Reading the binder interface on flagellar FliJ, one design at a time

The target is the flagellar FliJ protein from Geovibrionaceae, and the sequence used here may be only one domain of it: MKKNFRLQKILEYRERIVDLEKNKLAEINGKLTNTNNKIKTTDTEITKQVDDRQTAENMFKIMYDKYIKKLTYEKTELIKLKKQLELNIELQKKKVMEAIERHKIMQKLKDQHVENYRMFLNKEEMKMIDELAVTRSARNED

The binder is a minibinder of 66 residues, and it started as: MSRTRKRLKEIISKVKISYKTEEEIDDLMTEIEDLLKKAVDGGDGDLVFLLIKILELLFEILENRD

This is the structural model for those sequences.
């Protein structure tokens, strides 16, 4: 009979946490890509409006100036958002790395065959186990 | 009682006296996992066995938090 790793469910849980944190990072990267695209589009529109203003009649130049000012403000806000997203990406990368490290610890314990440890518990240690088992059972009684 | 076993008693007491969120139980499991790695590296088989049992029970509590 093949021996099973006693903590296999926890190893799989740690793997699911890695996937979860990677998915959060991908979401933030997607938002950064969208923000970069909006900045690029806004820059293109500003350039177009500046060029169109050059040949506009004087009576219309004030309308171009108002719109360019609005676009410039919007670009400034997008750049602020970009910088916040970049900070959030770096923080989320640390969470991904931490989750990967937790999974590696469990994988290393599996590779070391820790299931072969079959030792005595003293009375105090058995009490610890019993108290926690009672706590688990109390939460399952619905 | 060793420093580790004293800490385990504190952890068990915390879980017994109040409801813990998934994040809080995960933090406790993380601490147990670090202790387990150290116990394995140090060859403390009795402590390894104790830590495995505690970790399994904490995960069962986490699974049943709904």
């Amino acid at each position: 009979m093949k021996k099973n790793f006693r903590l296999q469910k926890i190893l799989e849980y740690r793997e699911r946490i890695v996937d979860l944190e990677k998915n959060k990072l991908a979401e933030i990267n997607g938002k950064l890509t969208n923000t970069n695209n909006k900045i690029k589009t806004t820059d293109t529109e500003i350039t177009k409006q500046v060029d169109d203003r050059q040949t506009a009649e004087n009576m219309f130049k004030i309308m171009y100036d108002k719109y360019i000012k609005k676009l410039t403000y919007e670009k400034t806000e997008l750049i602020k958002l970009k910088k916040q997203l970049e900070l959030n990406i770096e923080l989320q990368k640390k969470k991904v790395m931490e989750a990967i490290e937790r999974h590696k610890i469990m994988q290393k314990l599996k590779d070391q065959h820790v299931e072969n440890y079959r030792m005595f518990l003293n009375k105090e240690e058995m009490k610890m186990i019993d108290e926690l088992a009672v706590t688990r059972s109390a939460r399952n009684e619905d | 009682m060793s420093r580790t076993r004293k800490r385990l008693k504190e952890i068990i007491s915390k879980v017994k006296i109040s409801y813990k969120t998934e994040e809080e139980i995960d933090d406790l499991m993380t601490e147990i996992e670090d202790l387990l790695k150290k116990a394995v590296d140090g060859g403390d088989g009795d402590l390894v066995f104790l830590l495995i049992k505690i970790l399994e029970l904490l995960f069962e509590i986490l699974e049943n938090r709904d």

Everything that follows, the structures as well as the changes in binding, was computed by a model from predicted interfaces, and none of it was measured.

We begin with R5A/D46Q, which changed one residue in the binder's helix 1 and one near the start of its helix 3. When you put R5A/D46Q into the binder, predicted affinity for the target fell. Binder R5 had formed a salt bridge with target E125, and A5 had no charge to offer in its place. Binder D46 had rested on target M119, while Q46 found no steady partner. The pose also shifted, and helix 1 lost contacts at K9, I12 and V15. Losing the charge pair at R5 probably hurt, but the two substitutions came together, so neither can be blamed alone. The starting design stayed the reference.

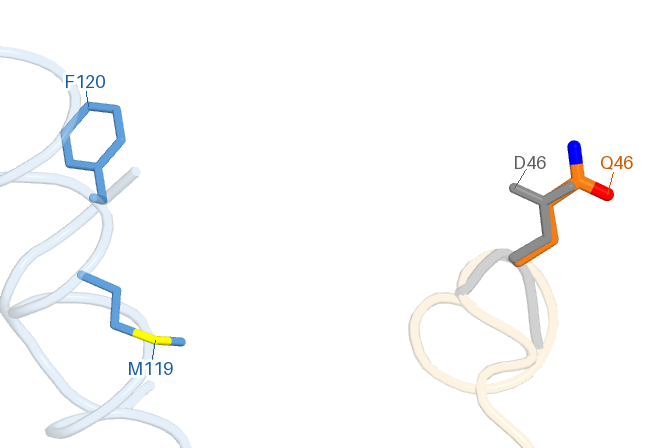
Close-up of D46Q, with the old side chain in gray, the new one in orange and target residues M119 and F120 in blue. In every panel, a dashed line is a polar contact in that particular model; only those that persist from model to model count as bonds in the text.

The next design was G45P/F49E, with both substitutions in the first part of helix 3. In terms of binding the target, G45P/F49E presumably made the binder superior to the reference, by the model's prediction. Binder F49 had packed against target M119 and L121. E49 instead formed a salt bridge with target R6, an opposite charge that plausibly suits this basic spot. G45 had made only slight contact with the target, and P45 made none that lasted. The pose shifted, and helix 1 gave up its salt bridges from R5 and K9 and the packing of I12 on M128. The prediction improved despite those losses, though the pair cannot be separated. This design became the new reference.

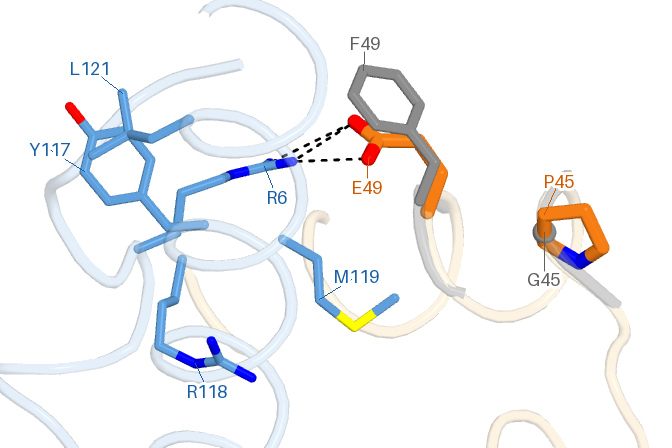
Close-up of G45P and F49E, with target residues R6, Y117, R118, M119 and L121.

F59Q/L62A altered two residues toward the end of helix 3. The F59Q/L62A variant was predicted to lose affinity for the target, and by a large margin. In the reference, binder F59 packed on target K9, I10 and Y13, and binder L62 packed on Y13 as well. Q59 lay against target F5 and L7 instead, and A62 held no steady contact. The binder settled into a different pose, so the contacts cannot be compared one for one. A likely reason is that a polar side chain and a very small one replaced two large greasy ones. The reference was unchanged.

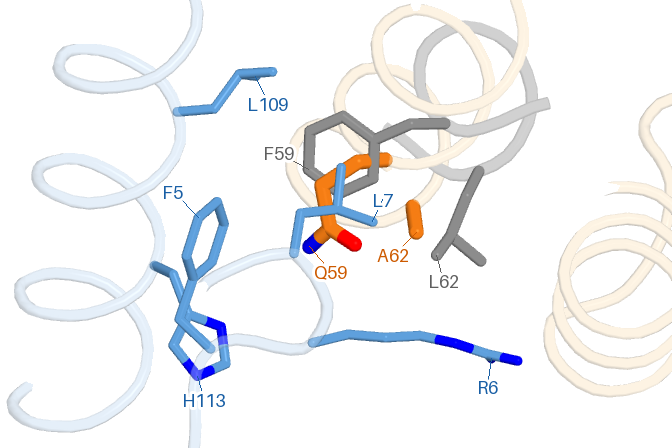
Close-up of F59Q and L62A, the old binder laid onto the new pose, with target residues F5, R6, L7, L109 and H113.

E22M/E56D paired a substitution at the start of helix 2 with one in helix 3. The binder bearing E22M/E56D was modelled as engaging the target less tightly than the reference did. Binder E56 had formed a salt bridge with target R6. D56 kept the negative charge on a shorter side chain, and only grazed R6, L7 and I10. Binder E22 had brushed target Y13, and M22 had no lasting contact. The weakened charge pair at R6 may have contributed, but M22 arrived with it. The reference stood.

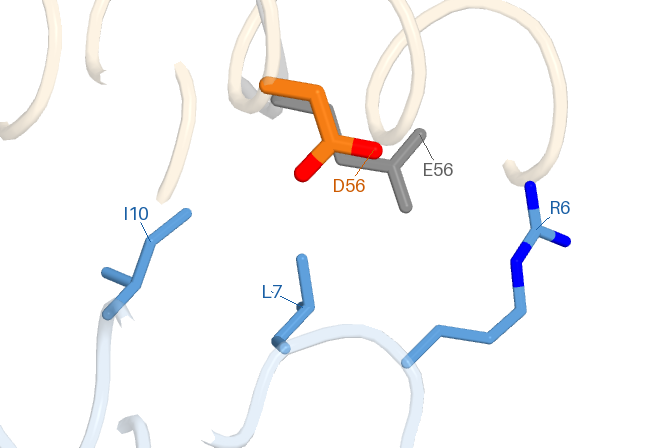
Close-up of E56D, with target residues R6, L7 and I10.

K37R/F59L made one substitution in helix 2 and one in helix 3. Status of K37R/F59L: predicted affinity much diminished versus the reference. L59 packed on the same target residues as F59 had, namely K9, I10 and Y13. R37 touched target I105 more loosely than K37 had, and binder L55 lost its packing on target L7. A new salt bridge from binder E63 to target R16 did not make up the difference. Leucine is smaller than phenylalanine and has no aromatic ring, which may matter beside Y13, but K37R could share the blame. The reference did not change.

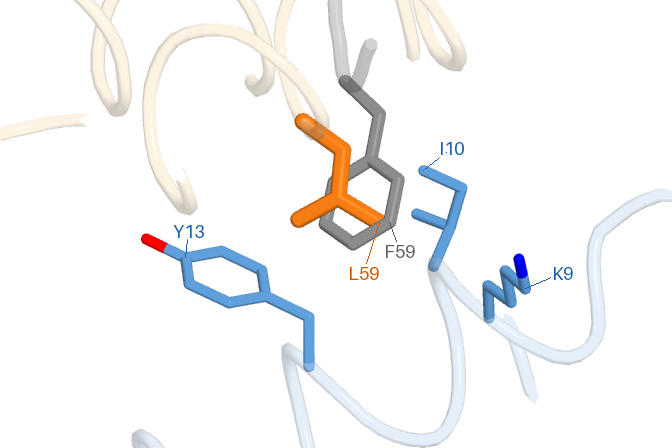
Close-up of F59L, with target residues K9, I10 and Y13.

E22K/E56D returned to the same two positions as E22M/E56D, this time with a lysine at 22. It seems that the E22K/E56D variant bound the target about as strongly as the reference, as far as the model could tell. The contacts changed just as before: D56 lost the salt bridge to target R6, and K22 had no steady partner. So losing that salt bridge does not by itself guarantee a drop. With D56 in both designs, the difference lay in K22 versus M22, and the contacts don't explain why lysine fared better. The reference was kept.

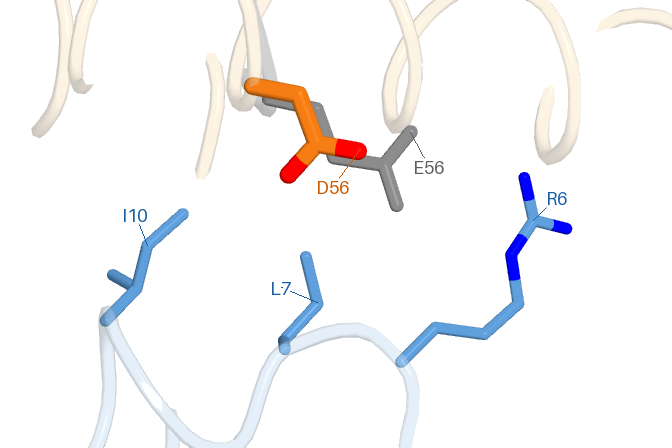
Close-up of E56D, paired here with E22K, with target residues R6, L7 and I10.

E22I/V40I placed two isoleucines in helix 2. When you put E22I/V40I into the binder, predicted affinity for the target held. Binder V40 had packed on target L109, and I40 met it more loosely. I22 had no steady contact, and binder I52 let go of target L7. Valine and isoleucine are close relatives, both greasy and branched, so a mild effect at position 40 is no surprise. The reference remained in place.

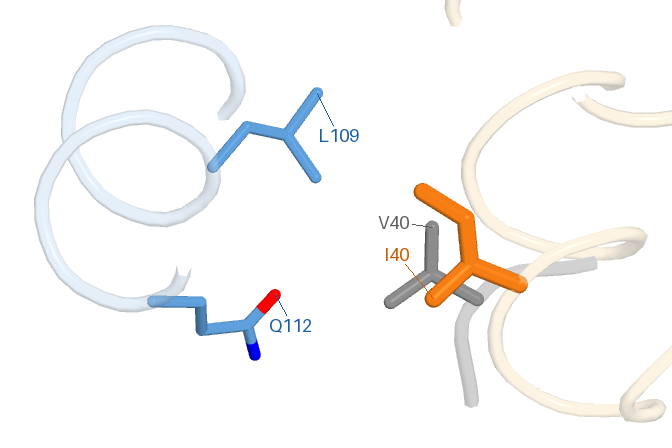
Close-up of V40I, with target residues L109 and Q112.

E22D/E56D shortened two acids at once. In terms of binding the target, E22D/E56D presumably made the binder inferior to the reference, again a prediction. D56 once more lost the salt bridge to target R6 and only skimmed R6, L7 and I10. D22 made no lasting contact. Set beside the lysine version, this result suggests that the residue at 22 can tip the balance when D56 is present, although no contact shows how. The reference was unchanged.

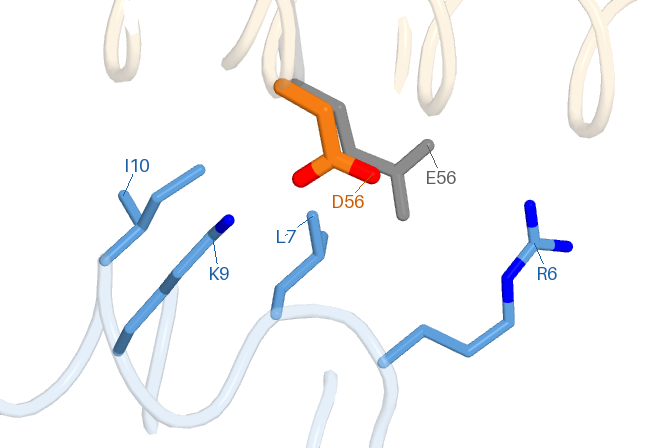
Close-up of E56D, paired here with E22D, with target residues R6, L7, K9 and I10.

L28I/I52T combined a helix 2 position that made no steady contact with the target and a helix 3 position that did. The L28I/I52T variant was predicted to keep the affinity of the reference. Binder I52 had packed on target L7, and T52 packed on both R6 and L7. Threonine is smaller and more polar than isoleucine, yet it still covered L7, which fits the even result. The reference stayed as it was.

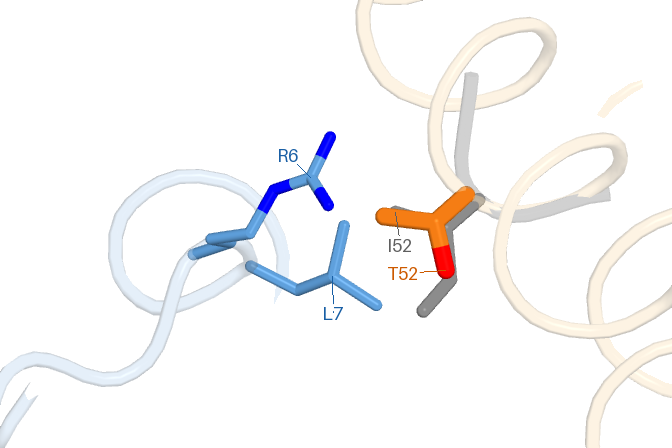
Close-up of I52T, with target residues R6 and L7.

E22W/D34E put a large aromatic at the start of helix 2 and lengthened an acid further along it. The binder bearing E22W/D34E was modelled as engaging the target as tightly as the reference did. W22 packed on target Y13 and I17, where E22 had only grazed Y13. Against that, binder D34 had held a salt bridge with target R102, and E34 merely brushed I105. Binder T30 and E33 lost their own bonds to R102 too. The new aromatic packing may have offset the lost polar contacts. The reference was retained.

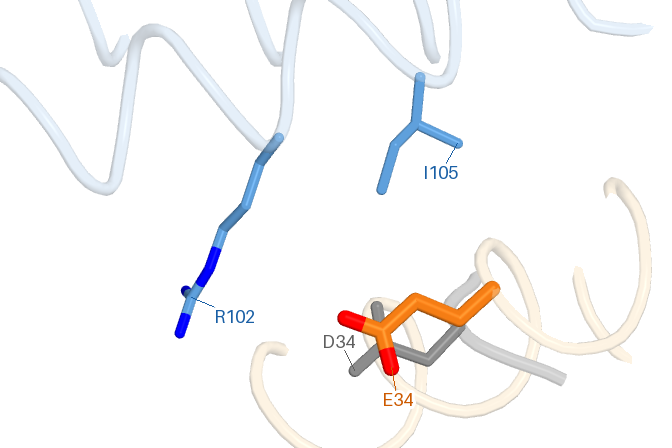
Close-up of D34E, with target residues R102 and I105.

E49Q/E56K removed both of the helix 3 acids that paired with target R6. Status of E49Q/E56K: predicted affinity diminished versus the reference. Q49 was not idle: its side chain hydrogen-bonded to R6 and to the backbone of target V114 and Y117, and it packed on Y117 and M119. K56 packed on target L7 but put a positive charge close to R6, which is positive too. The pose shifted as well. Swapping two attractions for a hydrogen bond and a repulsion is a reasonable explanation, with the shares unknown. The reference did not move.

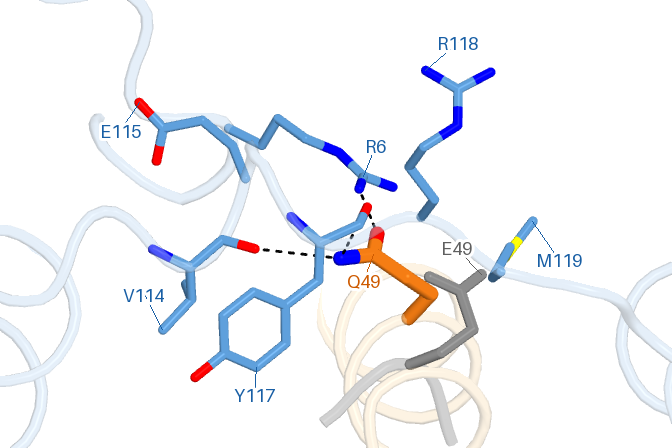
Close-up of E49Q, the old binder laid onto the new pose, with target residues R6, V114, E115, Y117, R118 and M119.

L36M/L55I exchanged greasy residues for greasy residues, in helix 2 and helix 3. It seems that the L36M/L55I variant bound the target far less strongly than the reference, according to the model. M36 kept the packing of L36 on target L109 and added L7. I55 packed on target L7 and I10, just as L55 had. The only listed loss was the packing of binder V40 on L109. These contacts don't account for so large a drop. The reference was kept.

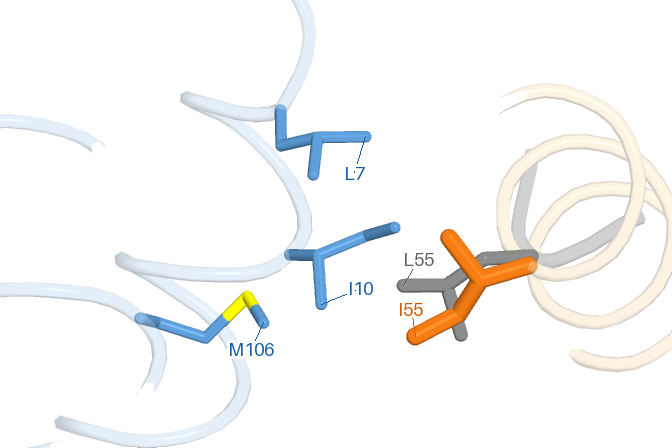
Close-up of L55I, with target residues L7, I10 and M106.

D26F/E56D replaced an acid in helix 2 with an aromatic and shortened the acid at 56. When you put D26F/E56D into the binder, predicted affinity for the target fell steeply. Binder D26 had hydrogen-bonded to target Y13 and formed a salt bridge with R14, and F26 can do neither through its side chain. The model could not place this binder with any certainty, so its new contacts can't be read. E56D had appeared before without so steep a fall, which points suspicion at D26F. The reference was unchanged.

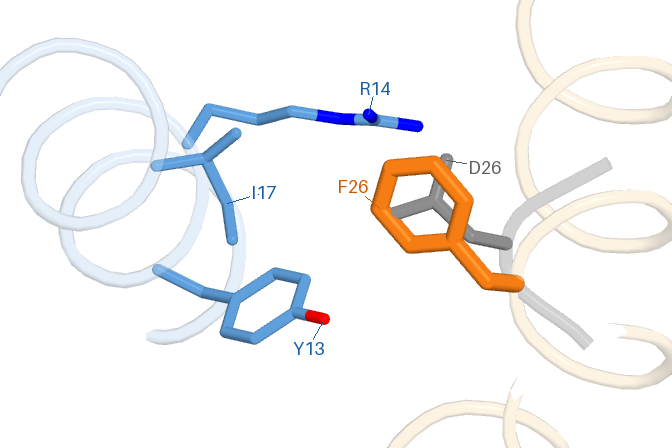
Close-up of D26F, with target residues Y13, R14 and I17.

T30K/K37L changed two residues in helix 2. In terms of binding the target, T30K/K37L presumably made the binder superior to the reference, by prediction. Position 30 kept its backbone hydrogen bond to target R102 and its packing there, and K30 added a salt bridge with target E98. Binder K37 had packed on target I105, while L37 packed on K108 and L109. An opposite charge for E98 and a greasy side chain against L109 both make chemical sense, but their shares can't be told apart. This design became the new reference.

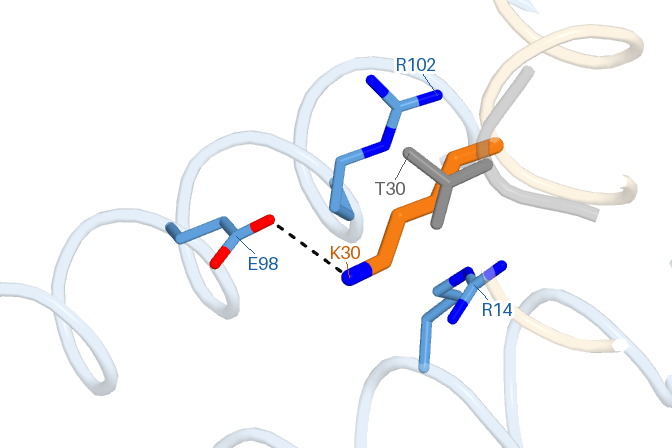
Close-up of T30K, with target residues R14, E98 and R102.

E24Q/D46Q neutralized two acids, one in helix 2 and one in helix 3. The E24Q/D46Q variant was predicted to keep the affinity of the reference. In this pose neither binder residue had a steady target contact before the change, and neither gained one after it. Residues away from the interface can often change without much effect, and that fits here. The reference stayed in place.

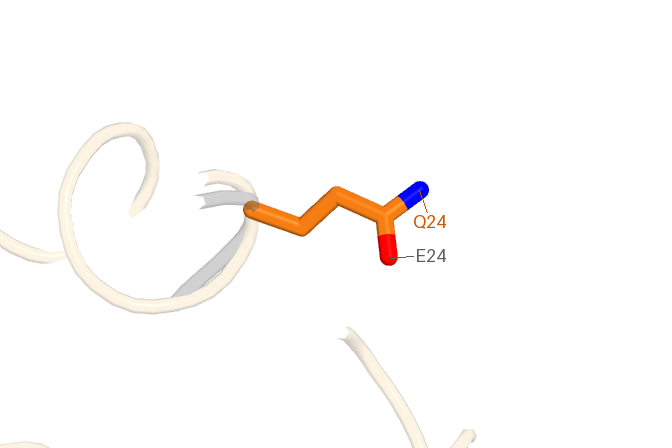
Close-up of E24Q, where no target residue is close enough to be drawn.

D41N/I52T touched the far end of helix 2 and returned to position 52 in helix 3. The binder bearing D41N/I52T was modelled as engaging the target as tightly as the reference did. Binder D41 had hydrogen-bonded to target Q112, and N41 did not. T52 packed on target R6 and L7, as I52 had. Binder M29 lost its packing on I10, and L37 lost its packing on K108. That these losses cost nothing visible suggests each was worth little, at least in this pairing. The reference was retained.

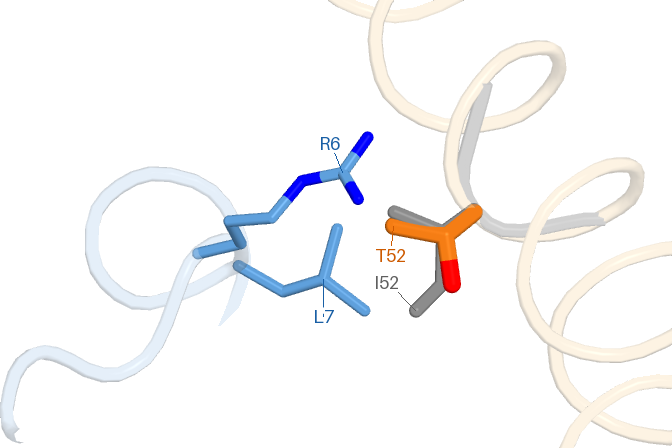
Close-up of I52T, paired here with D41N, with target residues R6 and L7.

D26S/E49I took away two acids, one in helix 2 and one in helix 3. Status of D26S/E49I: predicted affinity diminished versus the reference. S26 still hydrogen-bonded to target R14 but lost the salt bridge there and the hydrogen bond to Y13. I49 gave up the salt bridge to target R6 and packed on M119. The pose shifted, and helix 1 regained contacts with target E125 and M128 through binder R5, K9 and I12. Those gains did not rescue the prediction, perhaps because two charge pairs had gone. The reference did not change.

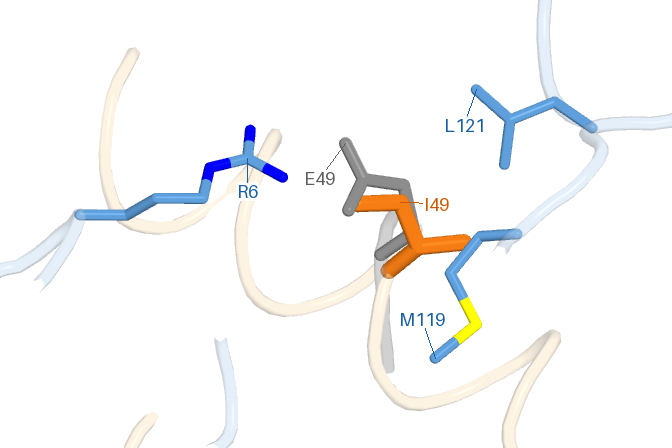
Close-up of E49I, the old binder laid onto the new pose, with target residues R6, M119 and L121.

E33D/L62I shortened an acid in helix 2 and reshaped a leucine in helix 3. It seems that the E33D/L62I variant bound the target far less strongly than the reference, in the model's estimate. D33 kept both salt bridges, to target R14 and R102, but packed on I105 rather than M106. I62 met target Y13 only loosely, where L62 had packed on it. Binder D26 lost its bonds to Y13 and R14, and I52 lost R6. The weakened grip around Y13 and R14 may be the reason, though neither substitution can be singled out. The reference stood.

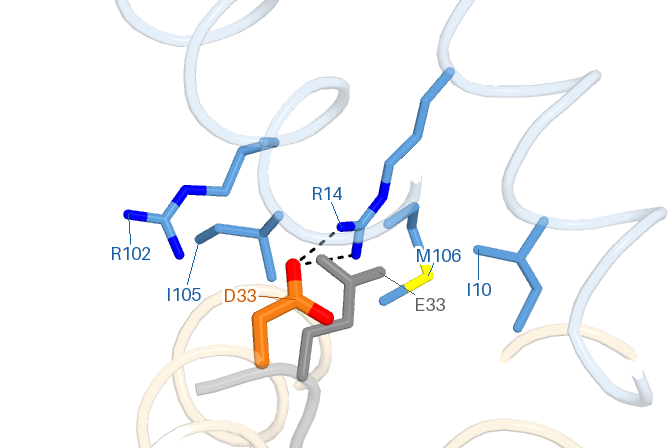
Close-up of E33D, with target residues I10, R14, R102, I105 and M106.

The best design overall was therefore the one carrying G45P/F49E and T30K/K37L together, predicted to bind far more strongly than the starting design: MSRTRKRLKEIISKVKISYKTEEEIDDLMKEIEDLLLKAVDGGDPDLVELLIKILELLFEILENRD

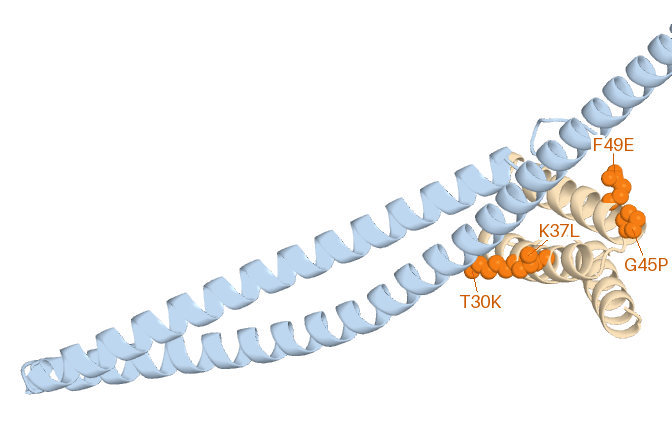
The whole complex of the best design, with the target in pale blue, the binder in pale orange and the side chains that differ from the start as orange spheres.

So what does this target want from a binder? The predictions favor acids facing its basic residues. In helix 2, D26 served Y13 and R14, E33 served R14 and R102, and D34 served R102. Both designs that changed D26 were predicted to be weaker. D34E held when paired with E22W, so that position may have some slack. In helix 3, E49 and E56 both met R6. Replacing E49 with glutamine or isoleucine came with losses, each time alongside another change. E56D gave mixed results that depended on its partner, and E56K came with a loss. A positive charge belongs at position 30, where K30 can reach E98.

Between the charges, the predictions favor well-fitted greasy side chains: L36 and L37 against L109, L55 against L7 and I10, and F59 and L62 against Y13. Every design that altered F59 or L62 was predicted to be far weaker, as was the one that altered L36 and L55 together, so even conservative swaps there deserve caution. Positions 24, 28 and 52 looked more forgiving in the changes tried, and I52T held twice.

What to avoid, then, is losing the acids near R6 and R14, placing a positive charge beside R6, and trimming the greasy patch over Y13. Extra contacts from helix 1 are no reliable guide either, since the prediction improved when several were lost and worsened when some came back.